User: How can a small helical protein cover a broad, oily stretch of aromatic and aliphatic side chains while satisfying the polar groups along it? That is the problem at this site on a DUF234 domain-containing protein from Campylobacterales.

The target: MLVSIARGDGRLSNVFRKAKVGEVLGLRLLNQLVELGIVEFEDSREPALKAYANQKLEKSLRSYKIEPKIRFKKPFHRFWFGFVEPYHKALNRGESKHFYENFNQHFSRLHSFVFEQLSQELLNVYYQNKLIINGNYWDKHSEFDIWATHKDGRKILGECKSTNRRVCKSELSKLEQKADISGLKVDTFALFSKNGFSNELKNAKDKKLLLFELEDFRILLK

The starting 65-residue minibinder: MLTKEELIIKLIAKKLARSFLSSKKMRKYSKKTIIKILGMINDPEKDTEEAYTELFFEIFKKGLS

Co-folded model of the target and the binder:
Amino acid sequence: MLVSIARGDGRLSNVFRKAKVGEVLGLRLLNQLVELGIVEFEDSREPALKAYANQKLEKSLRSYKIEPKIRFKKPFHRFWFGFVEPYHKALNRGESKHFYENFNQHFSRLHSFVFEQLSQELLNVYYQNKLIINGNYWDKHSEFDIWATHKDGRKILGECKSTNRRVCKSELSKLEQKADISGLKVDTFALFSKNGFSNELKNAKDKKLLLFELEDFRILLK
Amino acid sequence: MLTKEELIIKLIAKKLARSFLSSKKMRKYSKKTIIKILGMINDPEKDTEEAYTELFFEIFKKGLS
């Protein structure tokens, strides 16, 4: 089950299915792991569906539930249980062949996870540690890497690209469309790219756009 | 000066090192295995963030080579 959490999206139905456990046993095991501090439940940052307690919801929303995700919060736990633990006995014997055979796949997952965390940290540093909300957002329409709220009430929507491709204007347009479909009022869009941005994006004088290249992350080495 | 690829790998290694050192229980449980991934005989001289950043950096460079 821990390997499924480390390698998957953390959605409970997917975790139980991949681990081939029933919901009752699965929830009991998860609660024990939470008590040990190995994993935690994370709720989406989607606003409550009701503005007040007795508000009648539209028919299509009455059965809608936002499923919480189960996650390793600590990068080392995700590395250990998703990457090392399956080979633990062999590694202790000095046998590393199987560990390295799947390295690129496992590293790609770890890279994406940590890059998202690094992007959240960089955004907070950019705003002088004044972000009061900073993390993932998901609803029935979309998922977003970063949904953040500044102390002054500004909303920041972020997307992290740890791929080998430059981020182009089409990625901004896609993010804007997803935000509109989800009904999010966004004051600033923030893009974080391992491999930089197109000249079109860099030359855009958009007051609502922040671009973070890999060199911007160097401050986090200190 | 770090290359672009080395910069991201080192940032990941630093994040892991900080996380590793933040948990005594997990550190004690895992340290021997982590050292053996590189084929090392001896522990790092000090349990510092810098020492483990270099350790994880070397693990990742070896695995990606």
């Amino acid at each position: 089950m821990l390997v499924s959490i480390a390698r998957g999206d953390g959605r409970l139905s997917n975790v139980f299915r991949k681990a081939k456990v029933g919901e009752v046993l699965g929830l009991r095991l998860l609660n024990q792991l939470v008590e040990l501090g190995i994993v935690e439940f994370e709720d989406s940052r989607e606003p409550a569906l009701k503005a007040y307690a007795n508000q009648k919801l539209e028919k299509s929303l009455r059965s809608y539930k936002i499923e919480p995700k189960i996650r390793f919060k600590k990068p080392f736990h995700r590395f250990w249980f998703g990457f090392v633990e399956p080979y633990h006995k062999a590694l202790n014997r000095g046998e590393s062949k199987h560990f390295y055979e799947n390295f690129n796949q496992h590293f790609s997952r770890l890279h994406s996870f940590v890059f998202e965390q690094l992007s959240q940290e960089l955004l907070n540093v950019y705003y002088q540690n004044k972000l009061i909300i900073n993390g993932n957002y998901w609803d029935k329409h979309s998922e977003f890497d970063i949904w953040a709220t500044h102390k002054d009430g500004r909303k920041i929507l972020g997307e992290c690209k740890s791929t080998n491709r430059r981020v182009c204007k089409s990625e901004l347009s896609k993010l804007e469309q997803k935000a509109d479909i989800s009904g999010l009022k966004v004051d600033t869009f923030a893009l974080f790219s391992k491999n930089g941005f197109s000249n079109e994006l860099k030359n855009a004088k958009d007051k609502k756009l922040l671009l973070f290249e890999l060199e911007d992350f160097r401050i986090l080495l200190k | 000066m770090l290359t672009k690829e080395e910069l991201i790998i080192k940032l990941i290694a630093k994040k892991l090192a900080r996380s590793f050192l933040s948990s005594k229980k997990m550190r004690k449980y895992s340290k021997k295995t982590i050292i053996k991934i590189l084929g090392m005989i001896n522990d790092p001289e000090k349990d510092t963030e810098e020492a483990y950043t270099e350790l994880f950096f070397e693990i990742f460079k070896k695995g990606l080579s």

Reply: It needs to bury nonpolar surface without crowding it or stranding charges. All structures and binding outcomes here are computed predictions, not measurements. Every change is in the binder, and each mutant is compared with the parent, the best design so far.

User: Binder Leu7, in helix 1, touches target Leu214, Arg218 and Leu221; Lys62, in helix 3, meets target Tyr100. How would p.Leu7Thr + p.Lys62Arg change engagement?

Reply: Predicted engagement is about the same, so the parent stays. Thr7 loses target Leu214 but hydrogen-bonds to Arg218, perhaps an even trade. Arg62 still meets target Tyr100.

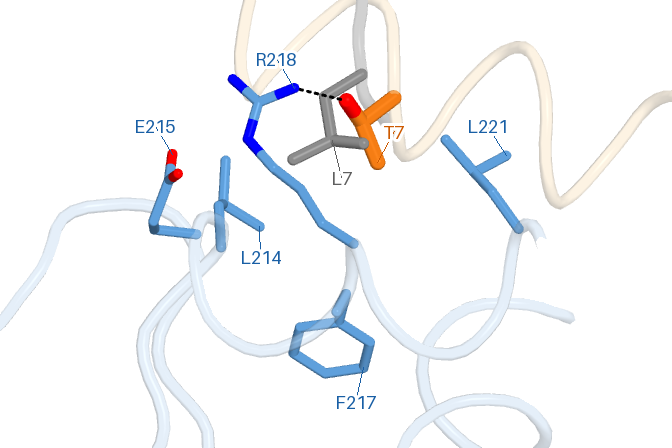
The p.Leu7Thr change, old side chain gray and new orange, with target residues including Leu214, Arg218 and Leu221 in blue. Dashes in these pictures mark polar contacts in a single prediction; only those that persist from model to model count as bonds in the text.

User: Binder Lys14 hydrogen-bonds to target Leu221's backbone, and Phe60, in helix 3, contacts target Phe79, Phe103, Phe107 and Leu110. Would you keep p.Lys14Arg + p.Phe60Leu or drop it?

Reply: Either way; modelled binding hardly shifts, and the parent stays. Arg14 bonds to target Leu220's backbone instead. Leu60 retains target Phe103 and Phe107, which may suffice.

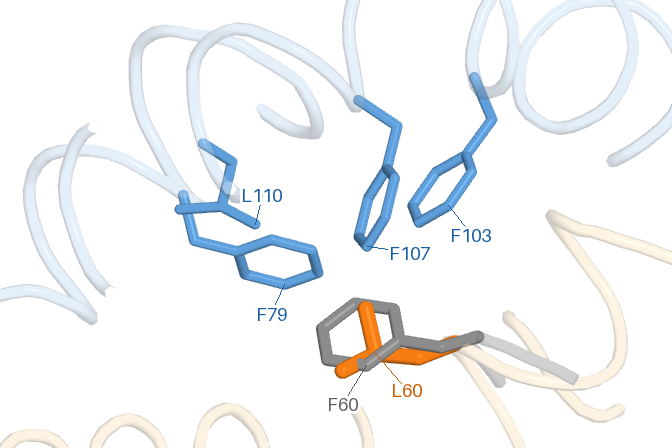
The p.Phe60Leu change with target Phe79, Phe103, Phe107 and Leu110.

User: Binder Leu16, in helix 1, rests against target Pro75, Phe79 and Leu110. Say whether p.Lys14Arg + p.Leu16Trp hurts or helps.

Reply: It hurts predicted binding badly. Arg14 bonds to the backbones of target Leu220 and Leu221. Trp16 adds target Phe76 and Val114, but binder Ile12 and Phe60 lose target Leu110. Since Arg14 is tolerated in the previous mutant, crowding by tryptophan seems the likelier cause.

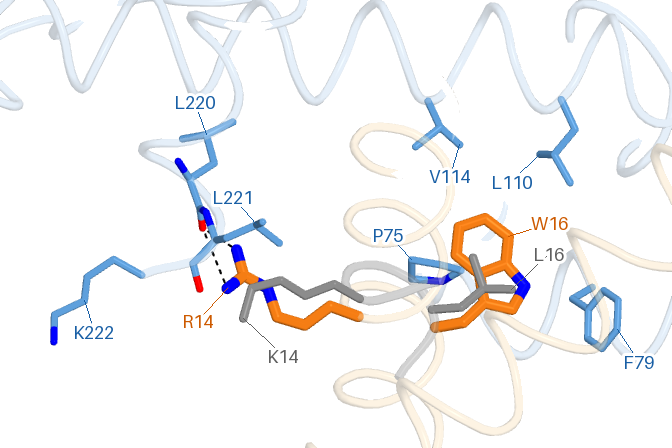
The p.Lys14Arg + p.Leu16Trp changes with target Pro75, Phe79, Leu110, Leu220 and Leu221.

User: Binder Lys15 lies along target Val114, Gln117 and Leu118 and salt-bridges Glu121. Ser19 touches target Pro75 and Phe76, hydrogen-bonding to the latter's backbone. What is your best estimate for p.Lys15Asp + p.Ser19Ala?

Reply: Binding weakens greatly, by this estimate. Asp15 only grazes the target, and Ala19 touches target Lys74 and Phe76 without the hydrogen bond. That loss could matter, as could placing a short acid near target Glu121.

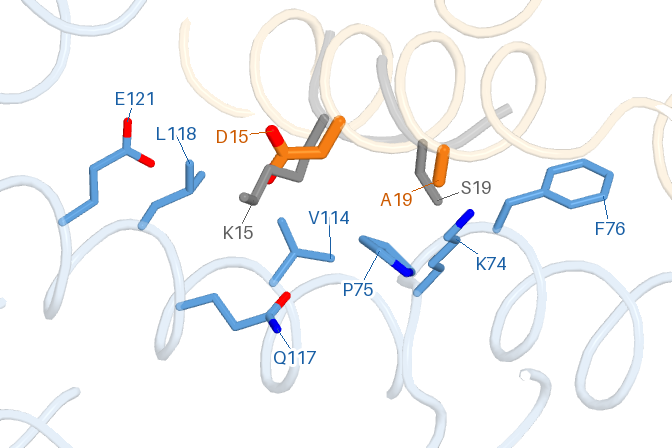
The p.Lys15Asp + p.Ser19Ala changes with target Phe76, Val114, Leu118 and Glu121.

User: Binder Met26, in helix 2, nestles among target Phe76, His77, Trp80 and Phe81. How would p.Met26Gln + p.Phe60Lys alter engagement?

Reply: It sharply weakens predicted engagement. No reliable bound arrangement emerges, so the new contacts are unknown. Both changes aim polar groups at aromatic patches, where shedding water is probably costly.

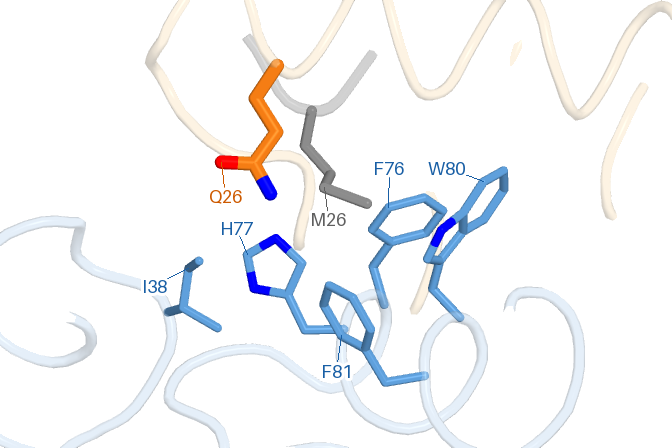
The p.Met26Gln change with target Phe76, His77, Trp80 and Phe81.

User: Binder Phe20 touches target Phe76; Ile37, in helix 2, meets target Leu91 and Phe99, its backbone bonding to Tyr100. Keep or drop p.Phe20Leu + p.Ile37Leu?

Reply: Either way; expected binding is similar, so the parent stands. The leucines preserve those contacts, suggesting both positions allow some variety in hydrophobic shape.

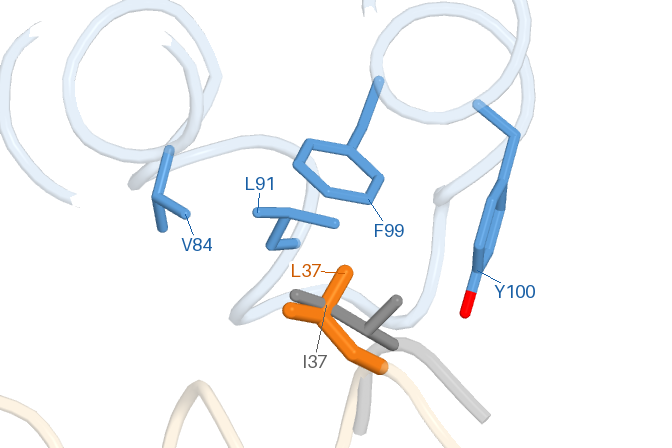
The p.Ile37Leu change with target Val84, Leu91, Phe99 and Tyr100.

User: Binder Leu64, in helix 3, covers target Phe103 and Phe107. Does p.Phe20Glu + p.Leu64Gln hurt or help?

Reply: It hurts severely in the prediction. Glu20 remains against target Phe76, while Gln64 makes no lasting contact. A charge beside that ring, the lost hydrophobic cover, or both could be responsible.

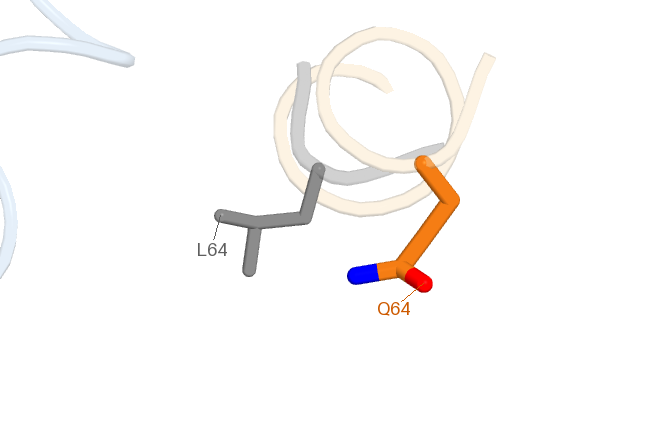
The p.Leu64Gln change, with the old binder laid onto the new pose and no target residue near enough to draw.

User: Returning to binder Leu16 and Phe20, around target Pro75 and Phe76, would you estimate that p.Leu16Phe + p.Phe20Leu strengthens, weakens or preserves binding?

Reply: It weakens it, by this estimate. Both new residues touch target Phe76, but binder Ser19 loses target Pro75. Leu20 is tolerated alongside Leu37, so suspicion falls on the bulky ring at 16.

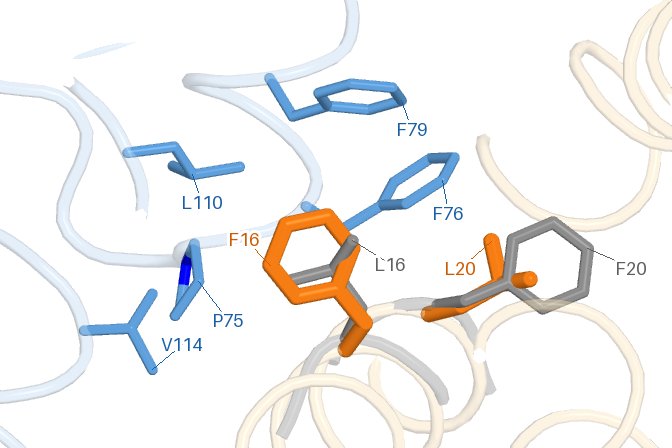
The p.Leu16Phe + p.Phe20Leu changes with target Pro75, Phe76, Phe79 and Leu110.

User: Binder Leu7 adjoins target Arg218, and Leu16 adjoins target Phe79. What would p.Leu7Arg + p.Leu16Met do to engagement?

Reply: Computed engagement falls steeply, with no dependable placement of the binder. Arg7 might repel target Arg218, or methionine might fit poorly, but there are no contacts to judge by.

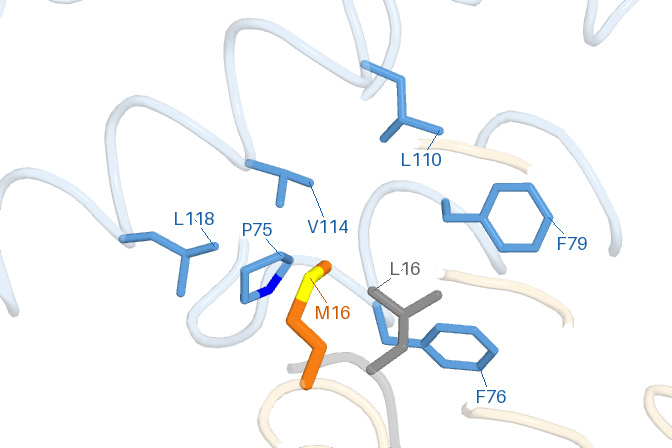
The p.Leu16Met change with target Pro75, Phe76, Phe79 and Leu110.

User: Binder Gly63, a turn beyond Phe60, just brushes target Tyr100, Phe103 and Asn104. Would you keep p.Phe60Met + p.Gly63Phe?

Reply: Either way; predicted binding is about level, and the parent remains. Phe63 reaches target Ser96, Phe99, Tyr100 and Phe103, its backbone bonding to Asn104. Met60 loses target Phe79 and Leu110, so gains and losses may cancel.

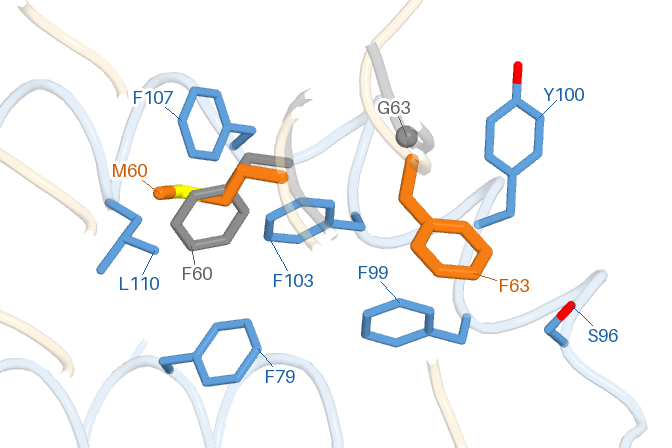
The p.Phe60Met + p.Gly63Phe changes with target Phe79, Phe99, Tyr100, Phe103 and Phe107.

User: Binder Phe20 and Met26 share target Phe76. Say whether p.Phe20Tyr + p.Met26Tyr helps or hurts.

Reply: It hurts modelled binding. Tyr20 keeps target Phe76, but Tyr26 touches target Ile38 and His77, abandoning Phe76, Trp80 and Phe81. Its rigid ring probably cannot settle into that aromatic cluster.

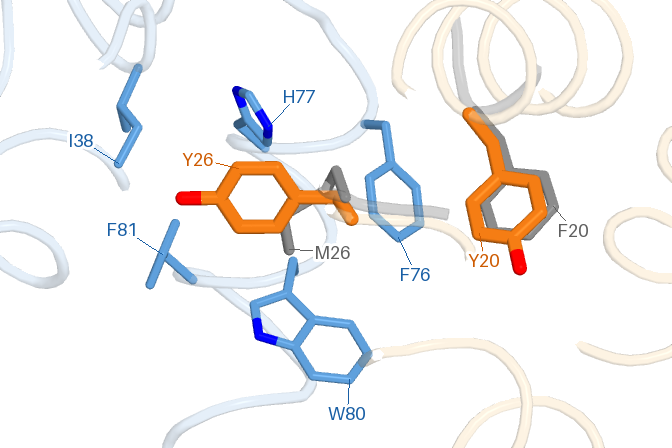
The p.Phe20Tyr + p.Met26Tyr changes with target Ile38, Phe76, His77, Trp80 and Phe81.

User: Binder Lys15 pairs with target Glu121, while Leu16 reaches target Leu110. Could you estimate the effect of p.Lys15Gln + p.Leu16Ile?

Reply: Binding strengthens, by this estimate, and this mutant becomes the parent. Gln15 keeps target Val114 and Leu118, while binder Arg18 takes over the salt bridge. Ile16 trades target Leu110 for Phe76, keeping Pro75 and Phe79. Its compact branching may fit better, though neither change is tested alone.

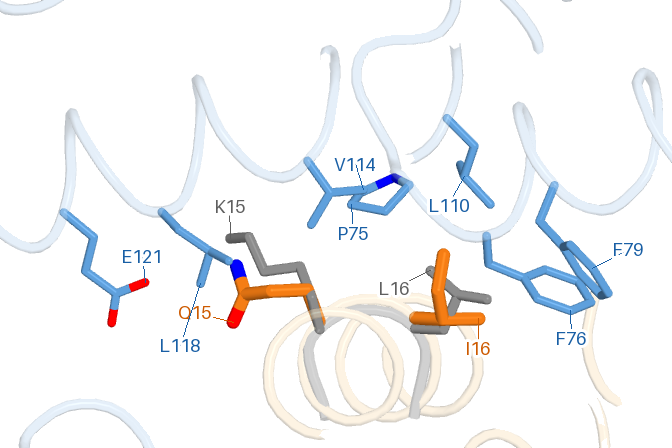
The p.Lys15Gln + p.Leu16Ile changes with target Pro75, Phe76, Phe79, Val114, Leu118 and Glu121.

User: Binder Ser19 and Lys36 hydrogen-bond to the backbones of target Phe76 and Asn92, respectively. How would p.Ser19Leu + p.Lys36Ile change the new parent's engagement?

Reply: Predicted engagement is much weaker. Leu19 touches target Lys74 and Phe76, and Ile36 touches target Leu91 and Gly94. Neither side chain can hydrogen-bond, which probably leaves those backbone groups without partners.

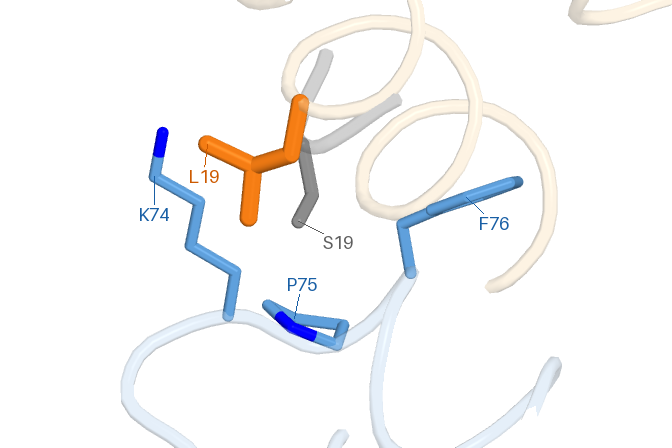
The p.Ser19Leu change with target Lys74, Pro75 and Phe76.

User: Binder Ile12, in helix 1, contacts target Phe107, His111 and Val114; Lys62 leans on target Tyr100. Keep or drop p.Ile12Thr + p.Lys62Phe?

Reply: Either way; computed binding barely moves, so the parent stays. Thr12 hydrogen-bonds to target His111, and Phe62 retains target Tyr100. The new bond may offset binder Leu11 losing target Phe217 and Leu220.

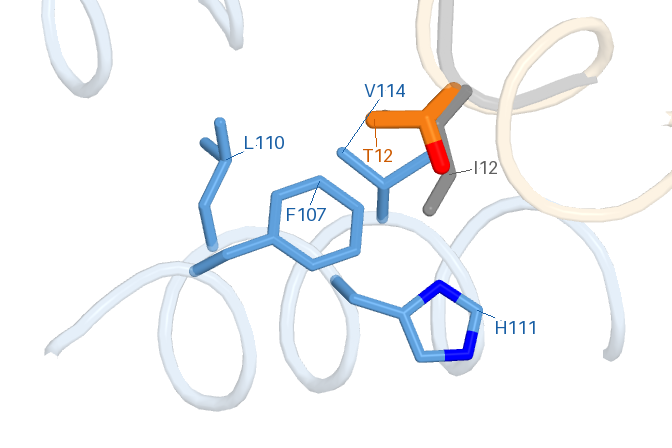
The p.Ile12Thr change with target Phe107, Leu110, His111 and Val114.

User: Binder Leu11 sits among target Leu118, Phe217, Leu220 and Leu221, and Leu64 against target Phe103 and Phe107. Does p.Leu11Lys + p.Leu64Phe help or hurt?

Reply: It hurts predicted binding greatly. Phe64 keeps the same partners. Lys11 bonds to target Leu220's backbone but loses Phe217, and binder Leu7 slips off target Leu214 and Arg218. A charge in this oily hollow is the likelier problem.

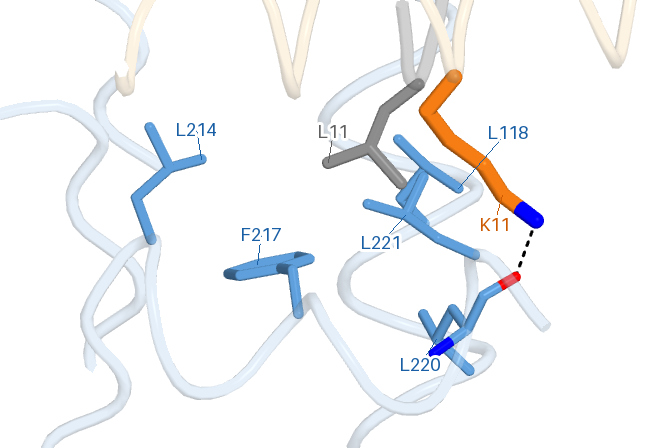
The p.Leu11Lys change with target Leu118, Phe217, Leu220 and Leu221.

User: Binder Ile16 touches target Pro75, Phe76 and Phe79; Thr33, in helix 2, hydrogen-bonds to target His88 and Asn92. What is your estimate for p.Ile16Leu + p.Thr33Ile?

Reply: Binding weakens, by this estimate. Ile33 still lies against target Trp80, His88 and Leu91 but lacks the hydrogen bonds. Leu16 swaps target Phe76 for Leu110, and binder Arg18 loses its salt bridge. Either change could contribute.

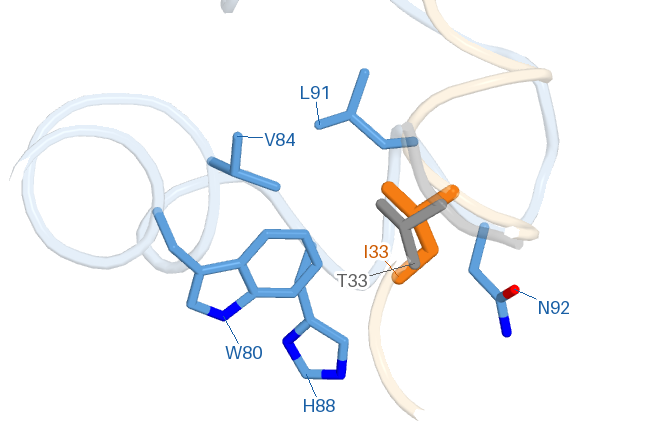
The p.Thr33Ile change with target Trp80, His88, Leu91 and Asn92.

User: Binder Leu38, in helix 2, skims target Tyr100, and Leu64 covers target Phe103 and Phe107. How would p.Leu38Met + p.Leu64Lys affect engagement?

Reply: Modelled engagement is essentially unchanged, and the parent stays. Met38 remains peripheral, while Lys64 keeps target Phe107, perhaps through its hydrocarbon stem. This tolerance suggests Glu20 may be the greater liability in p.Phe20Glu + p.Leu64Gln.

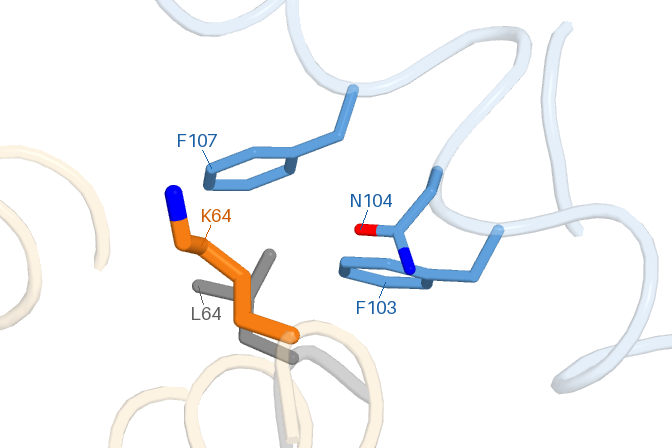
The p.Leu64Lys change with target Phe103, Asn104 and Phe107.

User: In this parent, binder Met26 touches target Phe76, His77 and Trp80, while Asp43, in a binder loop, has no persistent target partner. Would you keep or drop p.Met26Leu + p.Asp43Glu?

Reply: Keep it; predicted binding improves, making it the parent. Leu26 holds those contacts and adds target Phe81, and binder Ile34 gains target Val84. Glu43 stays out of steady contact, so leucine's fit is the likelier reason, though it is not isolated.

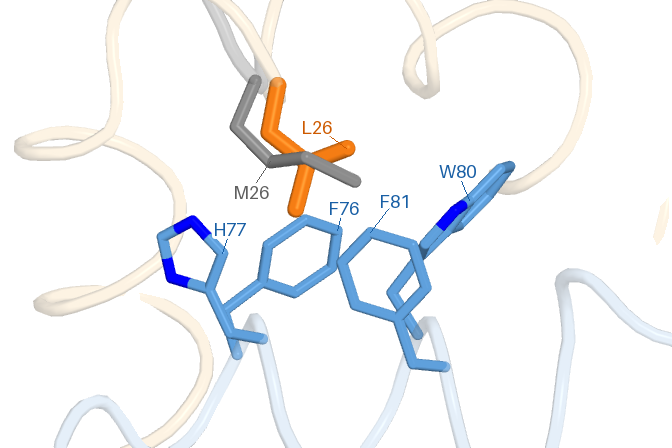
The p.Met26Leu change with target Phe76, His77, Trp80 and Phe81.

User: Which design is best overall?

Reply: The one carrying p.Lys15Gln + p.Leu16Ile + p.Met26Leu + p.Asp43Glu. It is predicted to bind better than the start, with a confidently modelled interface.

Its sequence: MLTKEELIIKLIAKQIARSFLSSKKLRKYSKKTIIKILGMINEPEKDTEEAYTELFFEIFKKGLS

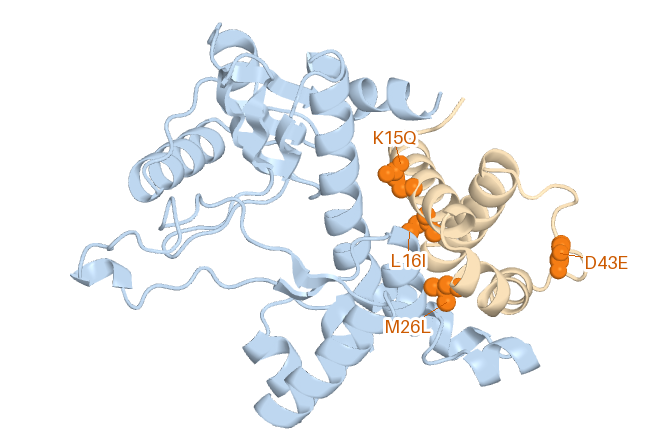
The final complex, target pale blue and binder pale orange, with side chains that differ from the start as orange spheres.

User: What does this target want from a binder?

Reply: The predictions favor moderately sized aliphatic side chains on its hydrophobic patches: Leu11 against target Leu118 and Phe217, Ile16 against target Pro75, Phe76 and Phe79, and Leu26 against target Trp80 and Phe81. Binder positions 20, 37 and 60 accept alternative hydrophobic shapes, while 7, 12, 62 and 64 tolerate some wider variation.

They also favor retaining polar partners: Ser19 for target Phe76's backbone, Thr33 and Lys36 around target Asn92, and Gln15 and Arg18 for target Glu121.

Because the changes come in pairs, individual preferences remain inferences. With that caution, the predictions argue against aromatic rings at binder positions 16 and 26, charges at 11, 20 and 60, a short acid at 15, and exchanging the hydrogen bonds at 19, 33 and 36 for nonpolar contact.